# Antibody swaps against a lichenan phosphotransferase component

The target is the lichenan-specific phosphotransferase enzyme IIB component.

Target sequence: MNIMLACCAGMSTSILVNAMEKAAADQGKDYKIWADNTTAVADQLGNFDVLLLGPQVRHMQRKMTKLVDGKAPVAVIDAVAYGRADGAAVLKQAEDLVNA

Starting antibody Fv, numbered sequentially along each chain: VH: QVQLPESGPRLVKPSETLSLTCSVSGESISSSKNFWTWIRQHPGKGLEWIGNIFYEKLKLYSPSLKTRLTISIDTSKNQFYLRLNSATAADTAVYYCARDTNIYVSEYGSGDVIDVWGQGTTVTVSS VL: DIVMTQSPLSLPVTPGEPASISCRSSQSVLDSYGNNYLDWYLQKPGQSPQLLIYLASNRFSGVPDRFSGSGSGTYFTLKISRVEAEDVGVYYCMQDLKTPDTFGQGTKVEIK

Predicted structure:
Amino acid sequence: MNIMLACCAGMSTSILVNAMEKAAADQGKDYKIWADNTTAVADQLGNFDVLLLGPQVRHMQRKMTKLVDGKAPVAVIDAVAYGRADGAAVLKQAEDLVNA
Amino acid sequence: QVQLPESGPRLVKPSETLSLTCSVSGESISSSKNFWTWIRQHPGKGLEWIGNIFYEKLKLYSPSLKTRLTISIDTSKNQFYLRLNSATAADTAVYYCARDTNIYVSEYGSGDVIDVWGQGTTVTVSS
Amino acid sequence: DIVMTQSPLSLPVTPGEPASISCRSSQSVLDSYGNNYLDWYLQKPGQSPQLLIYLASNRFSGVPDRFSGSGSGTYFTLKISRVEAEDVGVYYCMQDLKTPDTFGQGTKVEIK
Repeated sequence: MNIMLACCAGMSTSILVNAMEKAAADQGKDYKIWADNTTAVADQLGNFDVLLLGPQVRHMQRKMTKLVDGKAPVAVIDAVAYGRADGAAVLKQAEDLVNA
Repeated sequence: QVQLPESGPRLVKPSETLSLTCSVSGESISSSKNFWTWIRQHPGKGLEWIGNIFYEKLKLYSPSLKTRLTISIDTSKNQFYLRLNSATAADTAVYYCARDTNIYVSEYGSGDVIDVWGQGTTVTVSS
Repeated sequence: DIVMTQSPLSLPVTPGEPASISCRSSQSVLDSYGNNYLDWYLQKPGQSPQLLIYLASNRFSGVPDRFSGSGSGTYFTLKISRVEAEDVGVYYCMQDLKTPDTFGQGTKVEIK
């Protein structure tokens, strides 16, 4: 499963990506997980199975949903899980969206 | 007050490129919540959304125009641009630049509206 | 593309009387959270369009309360409770659920 996180540049998303990678590895799952700025999402169309938006870019959800055009689920990361860098919770959020 | 004057040639020959400038005044074009938008109105007809741009890179284009269309930004000039290649008579219209801005955010989603429009500039594509 | 169809296309009115305009979409403009991505614009003669109503029923800042929007899914109504002379122009509905954004063909409101 390929999971893209999108947020504003240079934020704590790298800490969360690392925590998600650890949670996936602990579960024996071979996922690709990366983060970039919301402006890079267009270049990644077709490369992710789910797009997760940081809470700081929640205002972009409509435009991102229109850009992705139904090719993958788009959701805002749970704010509590984001603030705690809870990789397992965010990974579960991603899995639940893909399996819905 | 935010203002969005359009400028550019009023007459374009068929097969040439239609090029317009929108000059943004009263706020920075680099706003974190604004998509800078082009919309046109054909003679005696309704409105047609063309596309928009966020910062220099994130773009949404009308599929019917996508292959001929480029929207770009120059943040140093506080301007954004419309370029429509291979113009035809069907491209004759009044062109508006506009601000598509976020006005509503909740855990249930977000809402965007086109809240500021330029005065419009007429472009005629004719021999 | 989502096709937006307005009715009527021409609406002659008498000042002080109510007016009603309908807008129908070829697909639902309702998202999974219950938001209707349907906006209403007015283009007064010789002017650019101006926003009146967003998310089907919310008046934009500065819009008089004689304007109201209602509806859900595929059918929407704009009502003017008491038409004033300044309300003449062309009214457009627009969906903002899917790219491209699409407008209705317009309803011209004019004084009888």

All structures and binding effects here are predictions from modeled interfaces, not measurements.

## Round 1

The swaps are heavy Val105Tyr and light Tyr33His, Asp96Tyr and Asp101Trp. Val105 packs against target Arg58 and His59, Tyr33 grazes Gln61, and both aspartates pair with Lys66, Asp96 also bonding to Arg62 through its backbone. When these swaps are modeled, the complex is greatly destabilized. No reliable pose emerges; trading both of Lys66's acidic partners for bulky rings is a plausible cause.

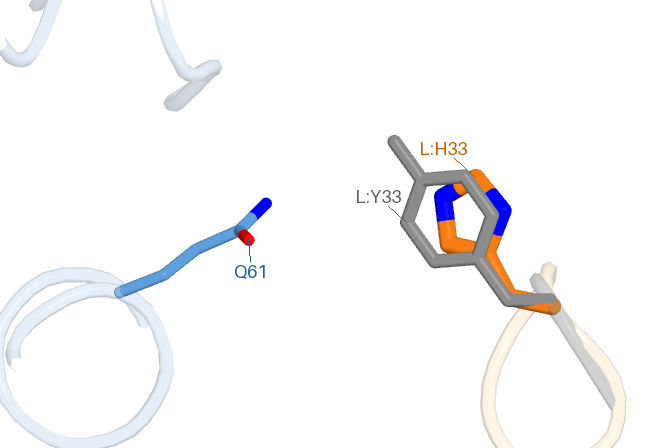
Light Tyr33His near target Gln61, overlaid on the earlier pose, with the old side chain gray, the new orange and the target blue. In every panel, a dashed line is a polar contact in that particular model; the text counts only contacts that most of the models share.

## Round 2

Heavy Asp112Glu lengthens an acid paired with target Lys63, and light Leu97Tyr changes a residue whose backbone bonds to Arg62. I'd call the pair a predicted loser for binding. Both interactions survive and Glu112 reaches Arg62, but heavy Val105's packing and light Asp96's salt bridge disappear. The larger side chains may unsettle their neighbors.

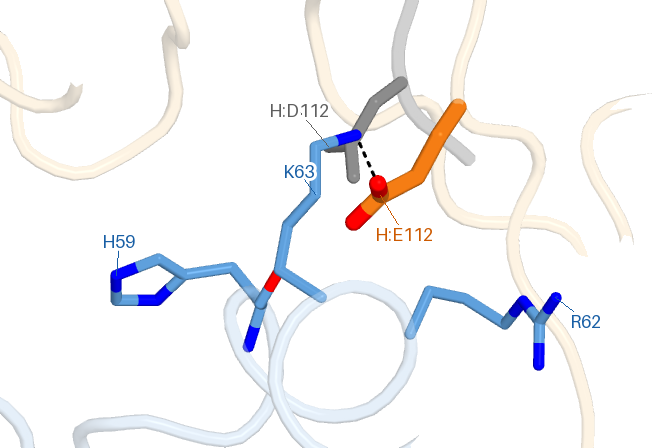
Heavy Asp112Glu with target His59, Arg62 and Lys63.

## Round 3

Heavy Phe54Tyr alters a ring resting on target Thr39 and Met60, while light Asp101Val removes a partner of Lys66. Following these swaps, the binder is expected to bind much less tightly. Tyr54 keeps only Met60, and Val101 just brushes Lys66. Light Asp96 adds a backbone bond to that lysine, which probably cannot replace the lost charge pair.

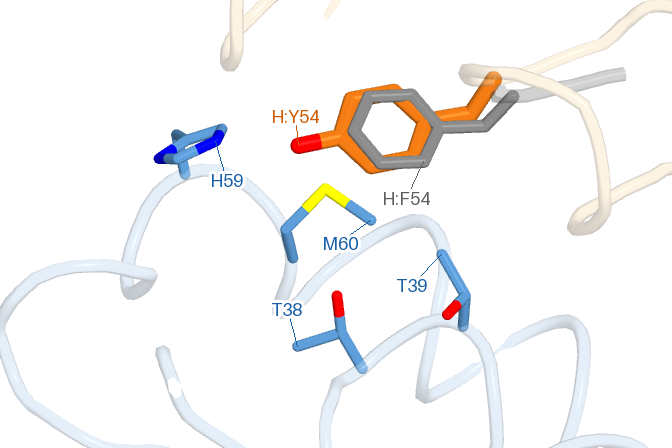
Heavy Phe54Tyr with target Thr38, Thr39, His59 and Met60.

## Round 4

Heavy Phe54Asp changes the same ring, alongside heavy Ser110Asn in CDR-H3, where the serine lies against target His59. With both applied, predicted binding is enhanced, and this becomes the working design.

Asp54 only grazes Met60, and Asn110 skims Arg58, Gln61 and Arg62. Heavy Leu60 gains target Lys63, while heavy Val105 leaves His59. These contacts hardly explain the gain, though an extra acid may suit so basic a surface.

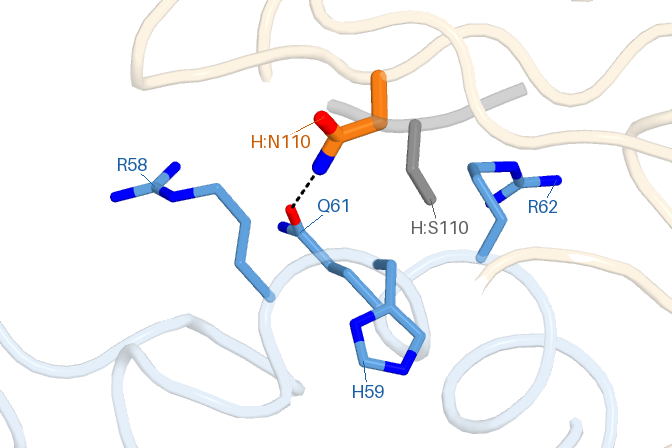
Heavy Ser110Asn with target Arg58, His59, Gln61 and Arg62.

## Round 5

Light Tyr37Phe takes the hydroxyl off a ring lying against target Arg62, and light Lys98Arg changes a residue with no steady contact. The variant is predicted to lose much of its affinity. Phe37 still meets Arg62, and Arg98 brushes target Asp69 and Gly70. Heavy Glu56 gains Thr39, but heavy Leu58, Leu60 and Asp112 lose contacts with Met64 or Lys63. Perhaps the hydroxyl helps seat the whole interface.

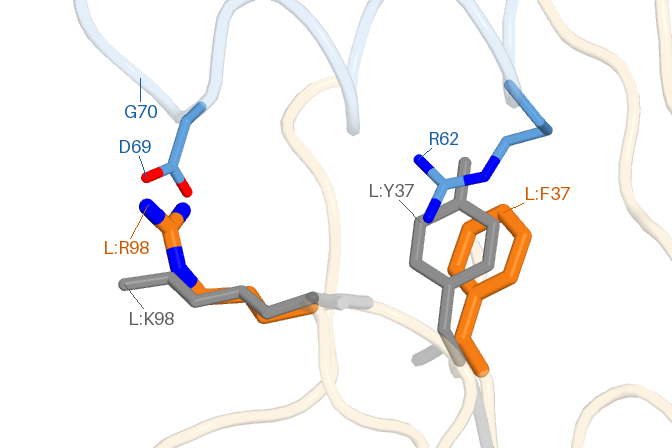
Light Tyr37Phe and Lys98Arg with target Arg62, Asp69 and Gly70.

## Round 6

Light Lys98Arg returns with heavy Leu58Ile, at a CDR-H2 position touching target Met64. When the pair is modeled, the complex is stabilized, and both swaps enter the working design.

Ile58 keeps Met64 and adds Thr38 and Thr39, so its earlier branch point may fit this patch better. Arg98 forms a salt bridge with Asp69, while heavy Ser32 and Glu56 settle against His59 and Thr39. Since Arg98 is tolerated here, suspicion for round 5 shifts to Tyr37Phe.

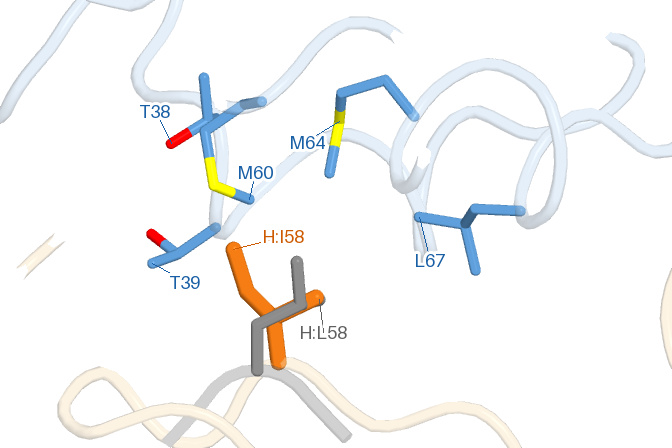
Heavy Leu58Ile with target Thr38, Thr39, Met60, Met64 and Leu67.

## Round 7

Heavy Glu56Leu and Ser106Asp come with light Tyr33Phe and Tyr37Phe. The old residues respectively rest on target Thr39, graze Arg58, skim Gln61 and other residues, and lie against Arg62. I'd call this set a heavy loser for predicted binding. Leu56 and Phe37 keep their partners, and Asp106 gains a backbone bond to Arg58. The contacts don't explain the drop, but Tyr37's hydroxyl is again missing.

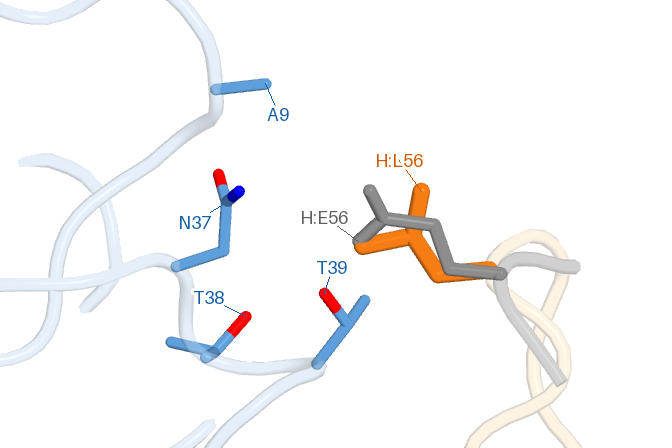
Heavy Glu56Leu with target Ala9, Asn37, Thr38 and Thr39.

## Round 8

Heavy Tyr104Phe changes a residue with no regular partner, while heavy Asp112Phe replaces an acid that touches target Arg62 and pairs with Lys63. Following these swaps, the binder should bind far less tightly in the model.

Phe104 stays free, and Phe112 contacts both basic residues without balancing their charge. Heavy Asp54 picks up Lys63, but heavy Ser32 loses His59 and heavy Phe35 loses Met60. A ring at 112 probably displaces the neighboring loop.

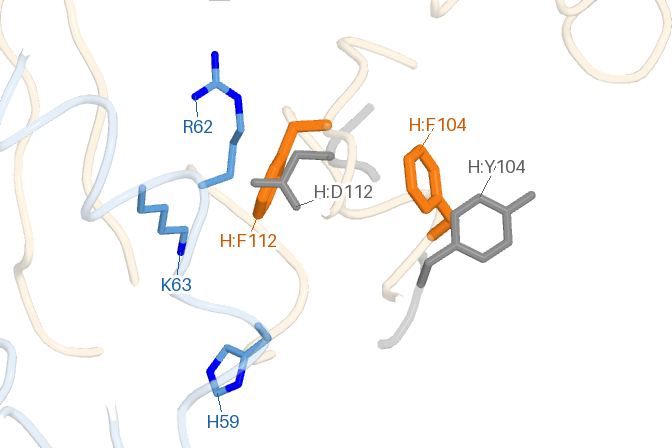
Heavy Asp112Phe and Tyr104Phe with target His59, Arg62 and Lys63.

## Round 9

The swaps are heavy Ser31Asn, Glu107Asp and Gly111Ile, plus light Thr99Val. Glu107 grazes target Arg58, Thr99 grazes Lys66, and the others have no steady contact. With these applied, computed binding is enhanced, and all four join the working design.

Only Val99 engages the target, packing against Lys66, where a methyl in place of a hydroxyl could suit the lysine's hydrocarbon stem. Heavy Asn102 gains a bond to His59's backbone, while heavy Ser32 and Asp112 shed some packing. The heavy swaps may shape their loops, so the credit cannot be divided.

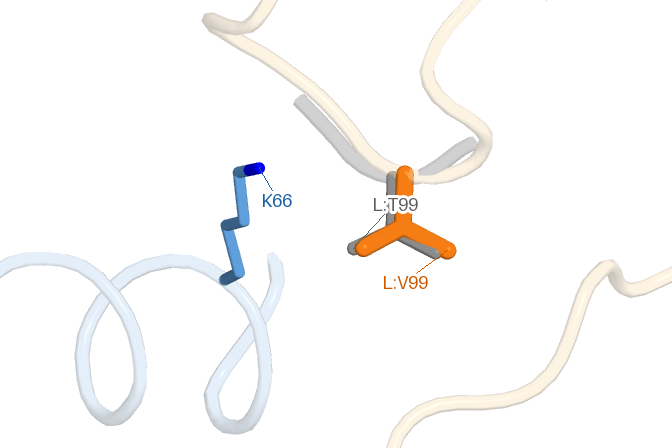
Light Thr99Val with target Lys66.

## Round 10

Heavy Leu60Arg replaces a leucine nestled against target Lys63, Lys66 and Leu67, and light Tyr37Leu removes the ring beside Arg62. The variant is expected to lose affinity sharply. It finds no dependable pose. Arginine between two lysines would likely be repelled, and leucine lacks tyrosine's flat face and hydroxyl.

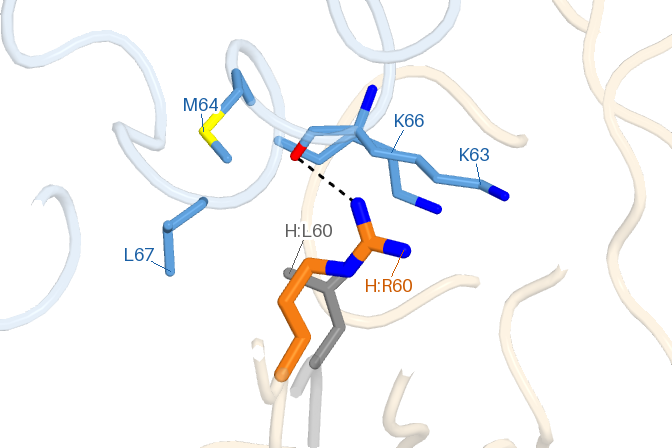
Heavy Leu60Arg with target Lys63, Met64, Lys66 and Leu67.

## Round 11

Heavy Leu60Pro and light Tyr37His revisit those positions. They come with heavy Asp112Glu, at the bridge to target Lys63, and light Arg98Met, where the arginine now only brushes Lys66. When the set is modeled, the complex is severely destabilized. The pose is too uncertain to read, though proline could both distort the backbone and give up leucine's packing.

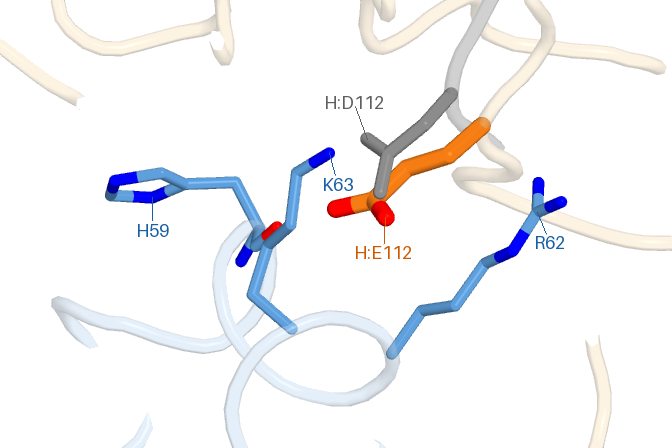
Heavy Asp112Glu with target His59, Arg62 and Lys63.

## Round 12

Heavy Asp112Glu again alters that bridge, now with heavy Ser32Arg in CDR-H1, where the backbone bonds to target His59. I'd call the pair a loser for predicted binding.

Arg32 keeps that bond, packs against His59 and reaches target Gln56's backbone. But Glu112 shifts to Arg62 and heavy Asp100 also lets go of Lys63. New hydrogen bonds from heavy Asn52 and Ile58 to that lysine apparently cannot repay both salt bridges.

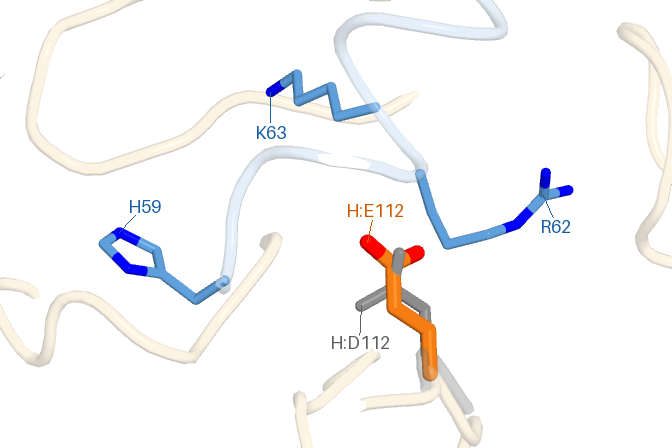
Heavy Asp112Glu beside target His59, Arg62 and Lys63.

## Round 13

Heavy Glu56Tyr and Leu60Arg accompany light Leu97Ile and Arg98Gly. Glu56 rests on target Thr39, Leu60 on Lys63, Lys66 and Leu67; Leu97's backbone bonds to Arg62, and Arg98 grazes Lys66. Following these swaps, the binder is predicted to bind far more weakly. No trustworthy pose forms, as with every replacement of heavy Leu60, although none is tested alone.

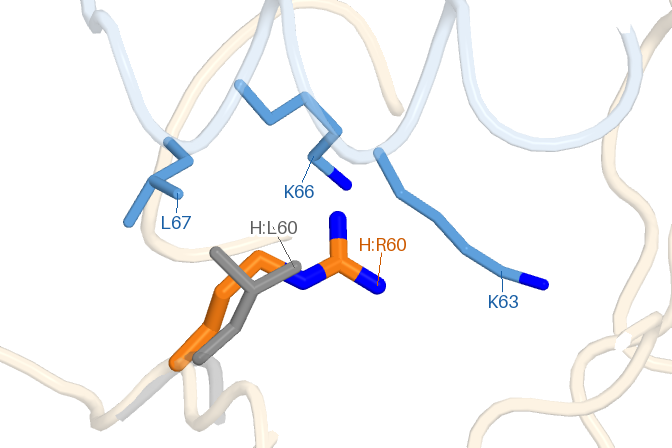
Heavy Leu60Arg with target Lys63, Lys66 and Leu67.

## Round 14

Heavy Ser32Asp changes the residue bonded to target His59, and heavy Asp54Gly removes a side chain grazing Met60. With both applied, modeled binding is reduced. Asp32 keeps the backbone bond and adds packing, Gly54 touches nothing steadily, and heavy Glu56 gains a bond to Thr38. The contacts give no clear reason; glycine may loosen CDR-H2.

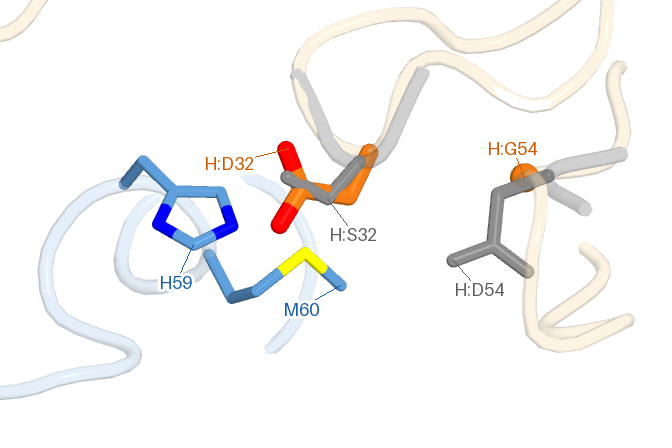
Heavy Ser32Asp and Asp54Gly with target His59 and Met60.

## Round 15

Heavy Phe35Asp, Asn110Thr and Asp112Phe come with light Tyr37Leu. Phe35 lies against target Met60 and Lys63, Asn110 grazes Arg58, Asp112 pairs with Lys63, and Tyr37 flanks Arg62. The variant is predicted to lose a great deal of affinity.

Heavy Asp35 and Asp54 take over Lys63 from positions 100 and 112. Thr110 meets His59 and Phe112 meets Arg62, but Leu37 scarcely reaches that arginine, and heavy Ser32 and Asn102 lose their bonds to His59. Rearranged charge pairs seem a poor substitute for the original fit.

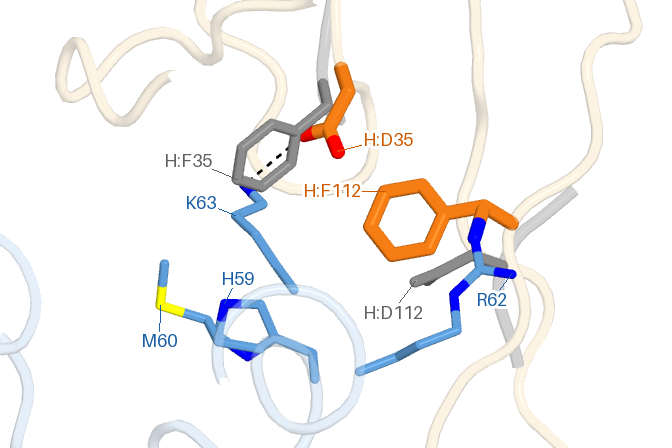
Heavy Asp112Phe and Phe35Asp with target His59, Met60, Arg62 and Lys63.

## What the target wants

The best design comes from round 9 and carries the swaps of rounds 4, 6 and 9. Its interface is confidently modeled, and its predicted binding is far better than the start's.

Final sequence: VH: QVQLPESGPRLVKPSETLSLTCSVSGESISNSKNFWTWIRQHPGKGLEWIGNIDYEKIKLYSPSLKTRLTISIDTSKNQFYLRLNSATAADTAVYYCARDTNIYVSDYGNIDVIDVWGQGTTVTVSS VL: DIVMTQSPLSLPVTPGEPASISCRSSQSVLDSYGNNYLDWYLQKPGQSPQLLIYLASNRFSGVPDRFSGSGSGTYFTLKISRVEAEDVGVYYCMQDLRVPDTFGQGTKVEIK

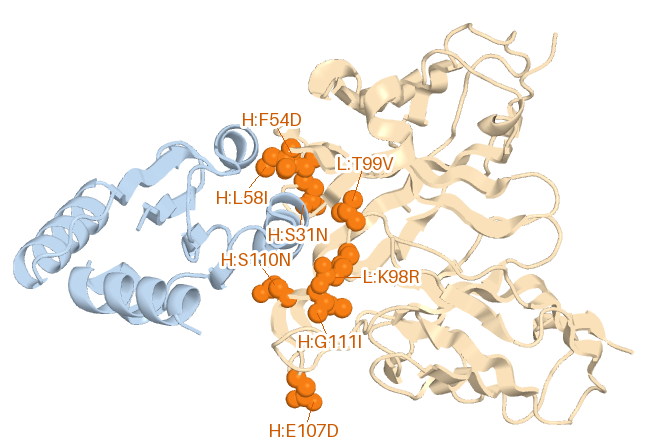
The final complex, with the target pale blue, the binder pale orange and side chains changed from the start as orange spheres.

The predictions favor short acids facing the target's basic helix: heavy Asp100 and Asp112 for Lys63, and light Asp96 and Asp101 for Lys66. They favor hydrophobic packing alongside, with heavy Phe35 on Met60 and Lys63, Ile58 on Thr38, Thr39 and Met64, Leu60 on the lysines and Leu67, and light Val99 on Lys66. Target Arg62 appears to want light Tyr37, hydroxyl included, and backbone bonds from light Asp96 and Leu97. Heavy Ser32 and Asn102 hold His59, and light Tyr33 bonds to Gln61.

The models disfavor designs that lengthen heavy Asp112, make it or the light-chain acids hydrophobic, replace light Tyr37, or put arginine or proline at heavy 60. Because every swap comes with others, these preferences remain inferences.